# Fitting a minibinder to a BLUF domain-containing protein

How does a small protein cover a greasy surface while satisfying the charges around it? That was the problem posed by our target, a BLUF domain-containing protein from Alphaproteobacteria, whose site mixed hydrophobic strands and helices with arginines and glutamates.

The target: MLNYIIYYSFSRSEVSSIELEGILRKARDWNQAHEITGLLIYRFNKMFKRGNFLQIIEGPKNSILLAWERISADPRHHTITVLEDGNFVERNFSAWSMGLKNLDTEMLREVPGFININNDHFWSNPNNLKPTALELLRNFYDMG

The starting binder, 64 residues with two helices: ERFRFRFRPIPANMSDEELKELIELLAAAIEFLEGNSDSPNSKELIRILRRILQQFQEEYKKRQ

Predicted complex (target, then binder):
Amino acid sequence: MLNYIIYYSFSRSEVSSIELEGILRKARDWNQAHEITGLLIYRFNKMFKRGNFLQIIEGPKNSILLAWERISADPRHHTITVLEDGNFVERNFSAWSMGLKNLDTEMLREVPGFININNDHFWSNPNNLKPTALELLRNFYDMG
Amino acid sequence: ERFRFRFRPIPANMSDEELKELIELLAAAIEFLEGNSDSPNSKELIRILRRILQQFQEEYKKRQ
Repeated sequence: MLNYIIYYSFSRSEVSSIELEGILRKARDWNQAHEITGLLIYRFNKMFKRGNFLQIIEGPKNSILLAWERISADPRHHTITVLEDGNFVERNFSAWSMGLKNLDTEMLREVPGFININNDHFWSNPNNLKPTALELLRNFYDMG
Repeated sequence: ERFRFRFRPIPANMSDEELKELIELLAAAIEFLEGNSDSPNSKELIRILRRILQQFQEEYKKRQ
């Protein structure tokens, strides 16, 4: 039985490429050692000079509790809100990875665990997108 | 023990731009999962994320 948490938060300040690499490397190492898999997405809003984190983590109960202590105490973000928590029978992720939305940094391209979700090839490949996901994005962009 | 926090879909003080930011992140997470997983458990997570996303989209639309 796996515990999971889905949360979002605001970054304390703009997170530099060097800081993002540090987060990726340290979190991936720590999560791997504690059997935690998942996905962290960071987004920066240039208009308001504010960043956001969305994270999904899954793993053994004690590992998730320890991870939550680290996340809750991390000074790099604030206004941490749990969107959902619960249990899964099976893992949804094979590893823990980090992606950037609306940011493109070449420094992270070679770092293990980085996912370039800004890559047009990834989003335009029909095998990577389901019609439902594309519809959700279209509705969001039409709102804005 | 499980975490006891319950989802509160939209805090009253969240701005329109903050809602857009969160909607974008949720959509990206859903797309990643749909592109890389066919497991039944991944379908459950996707359904959870879609429910959360829909709640935020409805709130954003209501504010317009």

Every structure and binding outcome here was a computer prediction; none was measured. At each step, a script mutated the best binder so far, which I'll call the template.

## The leading loop and the first helix

We began with Phe3Arg + Glu34Arg. Loop residue Phe3 had rested against target Ile5, Leu65 and Trp68, while Glu34, in the first helix, grazed target Lys130, Thr132 and Ala133. The pair left the predicted hold tighter and entered the template. Arg3 had no steady partner, while Arg34 settled against Lys130. Either mutation could have been responsible.

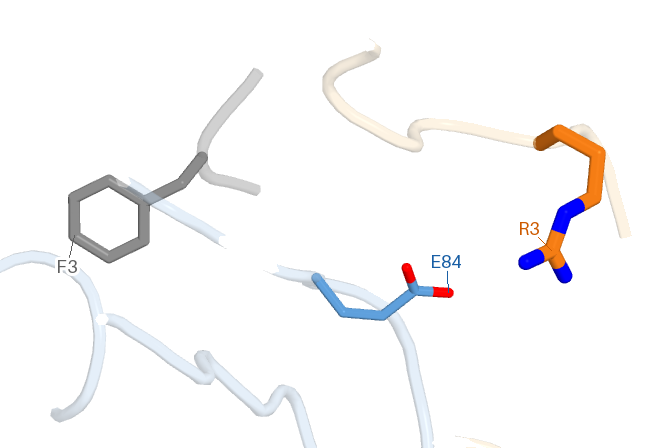
Phe3Arg near target Glu84, old binder overlaid on the new pose, with the old side chain gray, the new orange and the target blue. In every panel, a dashed line is a polar contact in that particular model; the discussion ignores those that don't recur across predictions.

Next came Ile10Leu + Glu18Asp + Leu25Met. Loop residue Ile10 had no lasting contact; in the first helix, Glu18 touched target Phe10, and Leu25 covered target Tyr8, Ile41, Arg43, Asn52 and Leu54. Scoring suggested better binding, and all three were kept. Asp18 formed a salt bridge with target Arg50, and Met25 traded Tyr8 for target Phe53. The charge pairing or methionine's flexibility may have helped.

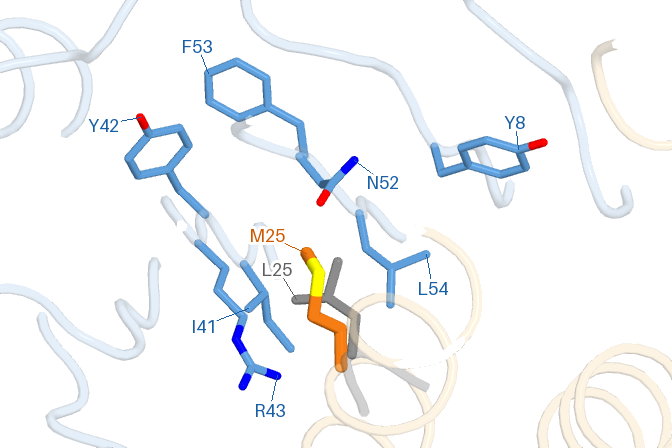
Leu25Met among target Ile41, Arg43, Asn52, Phe53 and Leu54.

Then we had Leu10Ile + Leu22Ile + Tyr60His. Leu10 had brushed target Tyr8, first-helix Leu22 leaned on it, and second-helix Tyr60 met target Phe140. The computed verdict was greatly reduced binding. Ile22 still reached Tyr8, but Ile10 and His60 had no steady partners. Losing the aromatic contact was one plausible cause.

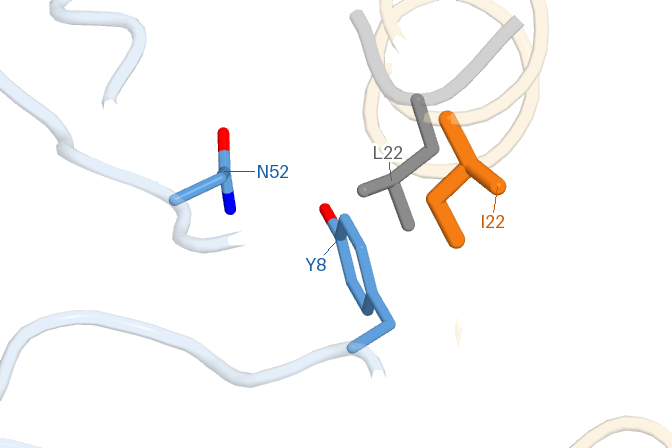
Leu22Ile beside target Tyr8 and Asn52.

## Toward the binder's ends

Gln54Arg changed a second-helix residue with no regular target contact. Its predicted affinity fell far below the template's. Arg54 skimmed target Leu136, and binder Leu33 left target Asn92, which hardly explained so large a loss.

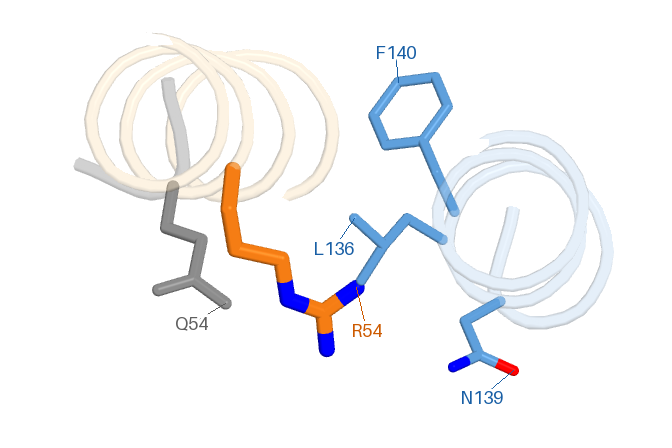
Gln54Arg near target Leu136, Asn139 and Phe140.

In Phe5Trp + Asn13Leu + Tyr60Glu, the two loop residues had made glancing contacts, Phe5 with target Glu84 and Asp85, and Asn13 with target Phe10, Arg50 and Thr79. Tyr60 had lain against target Phe140. This step left the modelled hold far looser. No reliable binding arrangement emerged, and the three effects could not be separated here.

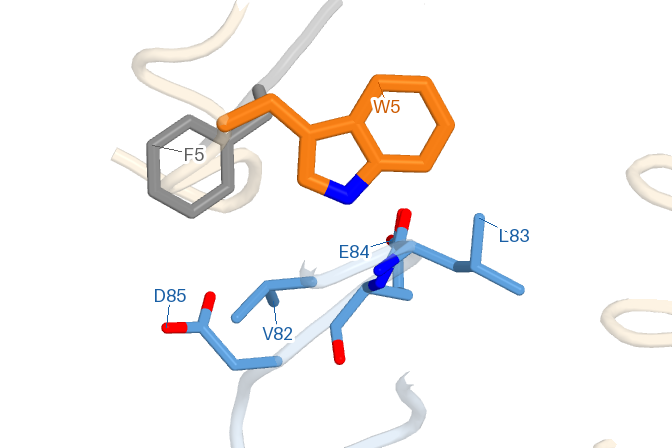
Phe5Trp overlaid on the earlier pose, beside target Val82 through Asp85.

## Hydrophobic patches and their polar edges

Lys20Tyr + Phe32Trp altered the first helix, where Lys20 had touched target Phe140 and Phe32 nestled among target Leu39, Phe93 and Ile115. The calculation suggested much poorer binding. Trp32 kept those partners, but Tyr20 only grazed target Gly144, and the binder shifted. Added bulk at either position may have displaced it.

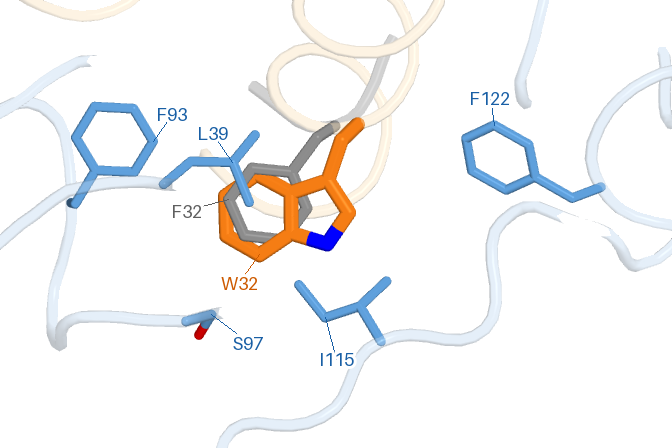
Phe32Trp among target Leu39, Phe93 and Ile115.

Now consider Glu21Asp + Asn41Ser. First-helix Glu21 had made a salt bridge to target Arg43 and a hydrogen bond to target Asn45; loop residue Asn41 brushed target Glu90 and Asn92. The predicted verdict was sharply reduced binding. Yet Asp21 kept both bonds, and Ser41 hydrogen-bonded to Asn92 and the Glu90 backbone. Perhaps the shorter acid held its partners at the expense of packing, since binder Leu45 lost target Ile56.

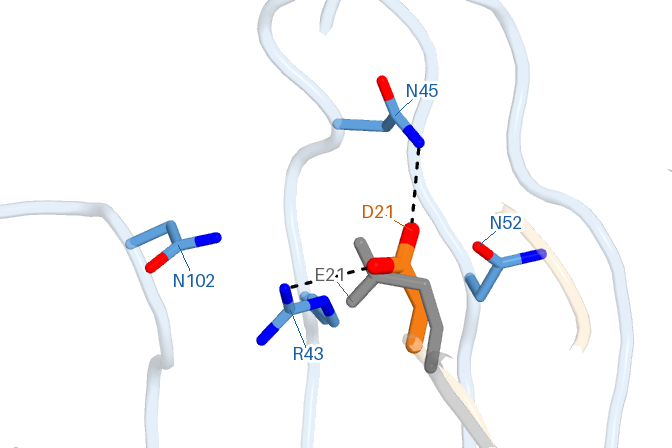
Glu21Asp facing target Arg43, Asn45 and Asn52.

Pro11Ile + Phe32Leu + Ile48Phe followed. Loop residue Pro11 had skimmed target Thr81, Phe32 occupied its hydrophobic patch, and second-helix Ile48 met target Glu84 and Phe88. Expected affinity was greatly diminished versus the template. Ile11 made no steady contact, Leu32 exchanged target Phe93 for Ile117 and Phe122, and Phe48 lost Phe88. Shape seemed to matter as well as greasiness.

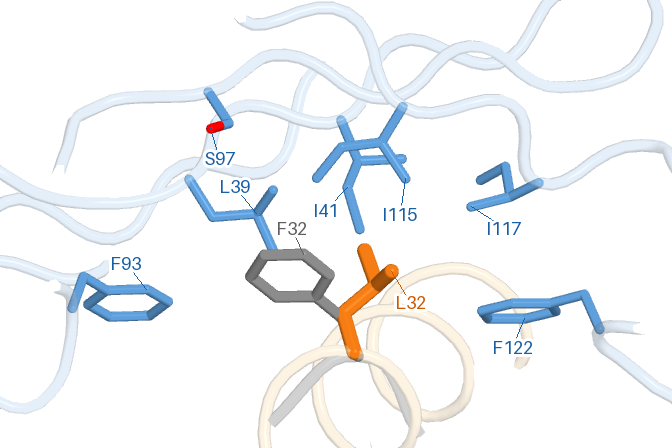
Phe32Leu amid target Leu39, Phe93, Ile115, Ile117 and Phe122.

## Beside the target's Phe140

Tyr60Glu, on its own, put an acid in place of the ring touching target Phe140. It left the predicted hold far looser, with no dependable placement of the binder. Together with the histidine variant, this suggested that Phe140 favored a large, fairly hydrophobic neighbor.

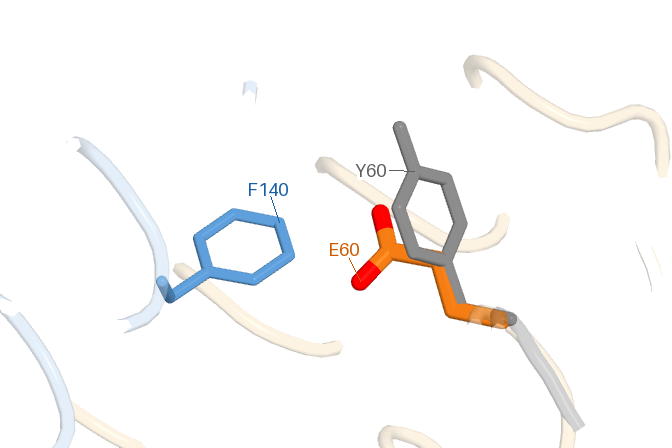
Tyr60Glu overlaid on the earlier pose, next to target Phe140.

## Across the target's strands

Asn13His + Glu21Lys + Leu22Tyr changed the lightly engaged loop asparagine, the acid paired with target Arg43, and the leucine on target Tyr8. Scoring pointed to much poorer binding, and the complex's structure became uncertain. Lysine facing arginine was a likely source of repulsion, though the larger Tyr22 could also have crowded the interface.

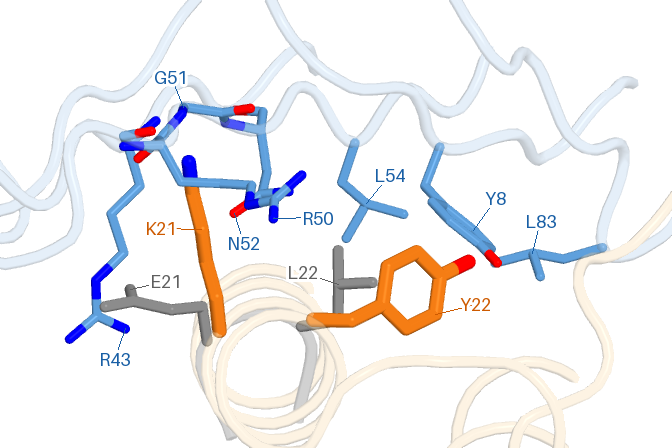
Leu22Tyr + Glu21Lys overlaid on the earlier pose, near target Tyr8, Arg43 and Arg50.

Next was Met25Glu + Glu31Ile + Glu44Val. Met25 had lain across the target's strands, first-helix Glu31 touched target Phe122 and Ala133, and second-helix Glu44 touched target Phe88. The computed verdict was severely reduced binding, without a trustworthy structure. Burying a charge beside target Ile41 and Leu54 was probably costly, although that mutation was never tested alone.

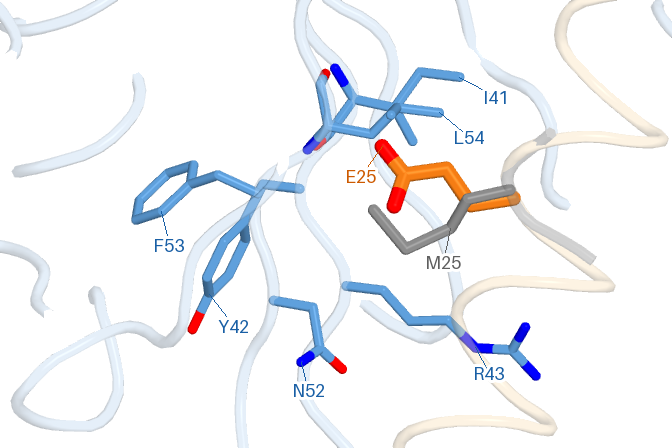
Met25Glu overlaid on the earlier pose, among target Ile41, Arg43 and Leu54.

## The binder's loops and the target's helices

Ser15Thr added a methyl group just before the first helix, at a position with no steady target partner. Predicted affinity improved over the template, so the mutation was carried forward. Thr15 had no steady partner either, but binder Glu31 gained contact with target Trp123 and a hydrogen bond to the target's Ala133 backbone, while some packing elsewhere lapsed. The benefit was presumably indirect.

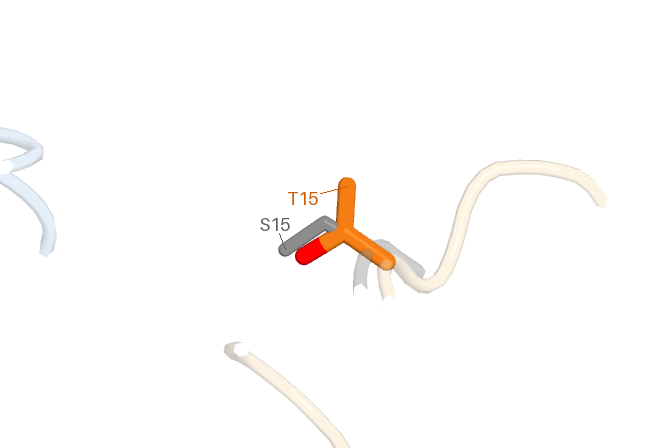
Ser15Thr, with no target residue near enough to draw.

Then came Asn41Ser + Leu53Ala + Gln57Tyr. Asn41 had grazed target Glu90 and Asn92. In the second helix, Leu53 touched target Leu136, while Gln57 hydrogen-bonded to that residue's backbone and met target Phe140. The step left the predicted hold about as it was, and the template stayed. Ala53 lost contact, Tyr57 covered Leu136 and Phe140, and Ser41 hydrogen-bonded to both its neighbors. Gains and losses may have cancelled.

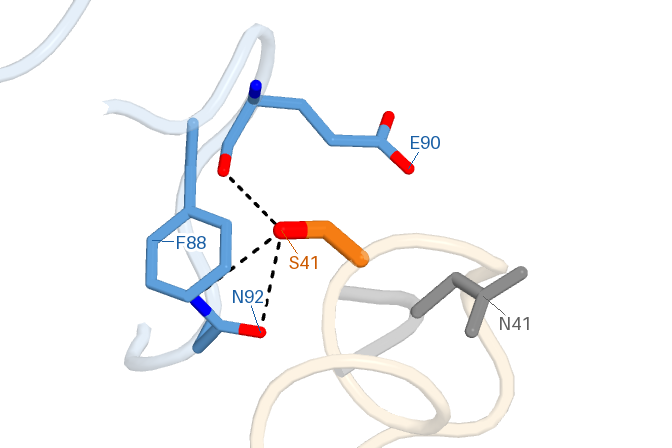
Asn41Ser near target Phe88, Glu90 and Asn92, with the old binder overlaid on the new pose.

Ala27Glu + Gln54Arg replaced a first-helix alanine lying against target Leu137, along with the unengaged glutamine. The calculation suggested far poorer binding. Neither new residue found a steady partner, and the binder shifted, its first helix losing contacts with target Trp123, Ala133 and Phe140. A long, charged side chain probably fitted badly in alanine's place, though Arg54 may have shared the blame.

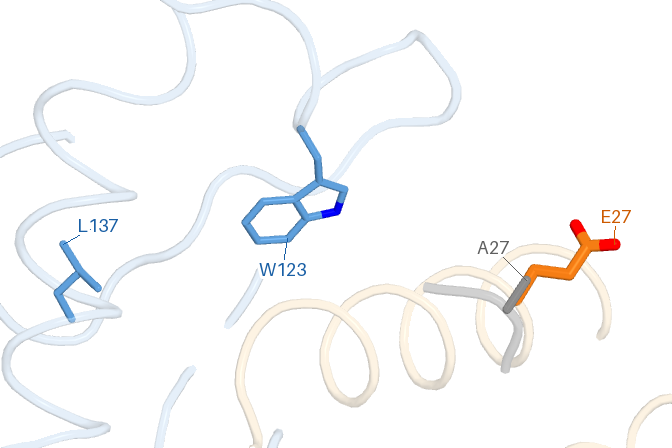
Ala27Glu beside target Trp123 and Leu137.

Gln54Arg was then tried alone on the Thr15 template, where Gln54 still lacked a partner. The predicted verdict was reduced binding. Arg54 made no lasting contact, while binder Pro11 reached target Phe10 and binder Ser37 bonded to the target's Asn92 backbone. Again, the contacts did not explain the loss.

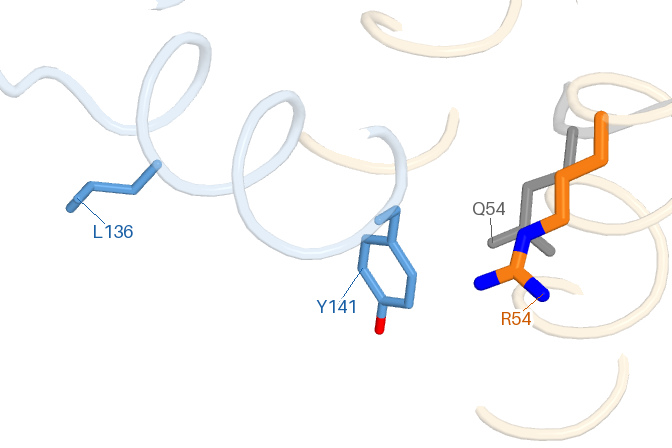
Gln54Arg near target Leu136 and Tyr141.

Take Glu31Phe + Leu33Arg + Gln57Ala. Glu31 had engaged target Phe122, Trp123 and Ala133; first-helix Leu33, target Phe93; and Gln57, target Leu136 and Phe140. Modelled affinity was diminished versus the template. Phe31 kept only Phe122 and Ala57 lost contact, although Arg33 kept Phe93 and bonded to the target's Asn92 backbone. The lost hydrogen bonds and packing may have outweighed that gain.

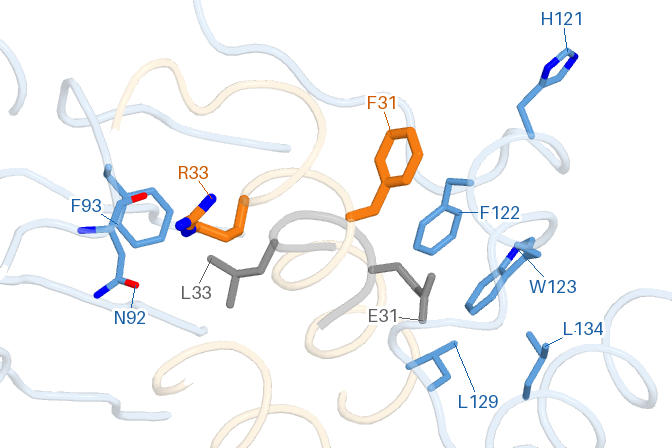
Glu31Phe + Leu33Arg near target Asn92, Phe93, Phe122 and Trp123.

## The middle of the first helix

Met25Trp put a rigid double ring where methionine had touched target Ile41, Arg43, Asn52, Phe53 and Leu54. It left the predicted hold far looser, and the binder could not be placed reliably. A space that accepted leucine and methionine was probably too cramped for tryptophan.

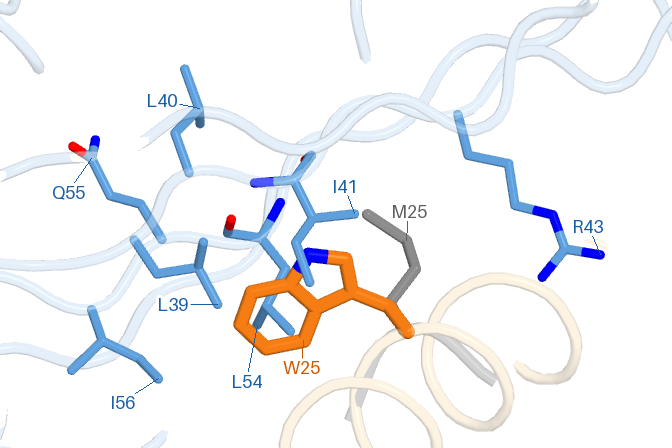
Met25Trp overlaid on the earlier pose, among target Leu39, Ile41, Arg43, Leu54 and Ile56.

## The whole interface

The best design carried Phe3Arg + Ile10Leu + Ser15Thr + Glu18Asp + Leu25Met + Glu34Arg and was predicted to bind far better than the start. In its confidently modelled interface, Arg3 formed a salt bridge with target Glu84, and Arg34 hydrogen-bonded to the target's Lys130 backbone.

Its sequence: ERRRFRFRPLPANMTDEDLKELIEMLAAAIEFLRGNSDSPNSKELIRILRRILQQFQEEYKKRQ

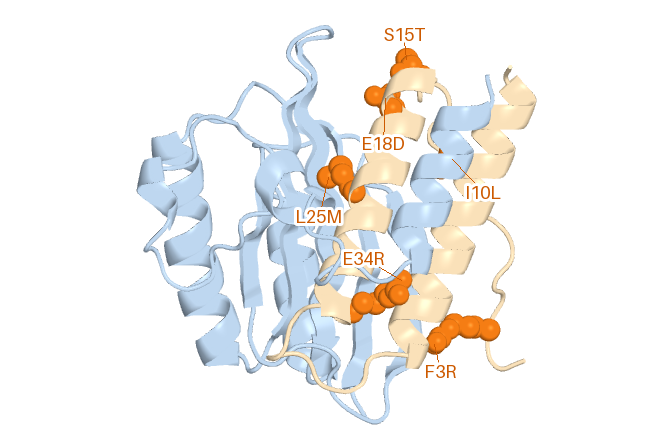
The final complex, with the target pale blue, the binder pale orange and side chains changed from the start as orange spheres.

So what did this target want? The predictions favored well-fitted hydrophobic side chains: binder Leu22, Met25 and Phe32 over the target's strands and nearby loops, with binder Leu45, Ile48 and Leu49 alongside. Against the target's helices, they favored a small residue at binder position 27 and tyrosine at 60.

Around that core, they favored acids at binder positions 18 and 21, paired with target Arg50 and Arg43, and a hydrogen bond from binder Glu31 to the target backbone. Threonine at binder position 15 helped without steady contact.

As single mutations, the predictions disfavored Met25Trp, Tyr60Glu and Gln54Arg. Less certainly, because these came with other mutations, they argued against acids at binder positions 25 and 27, shortening Glu21 or reversing its charge, and resizing Phe32.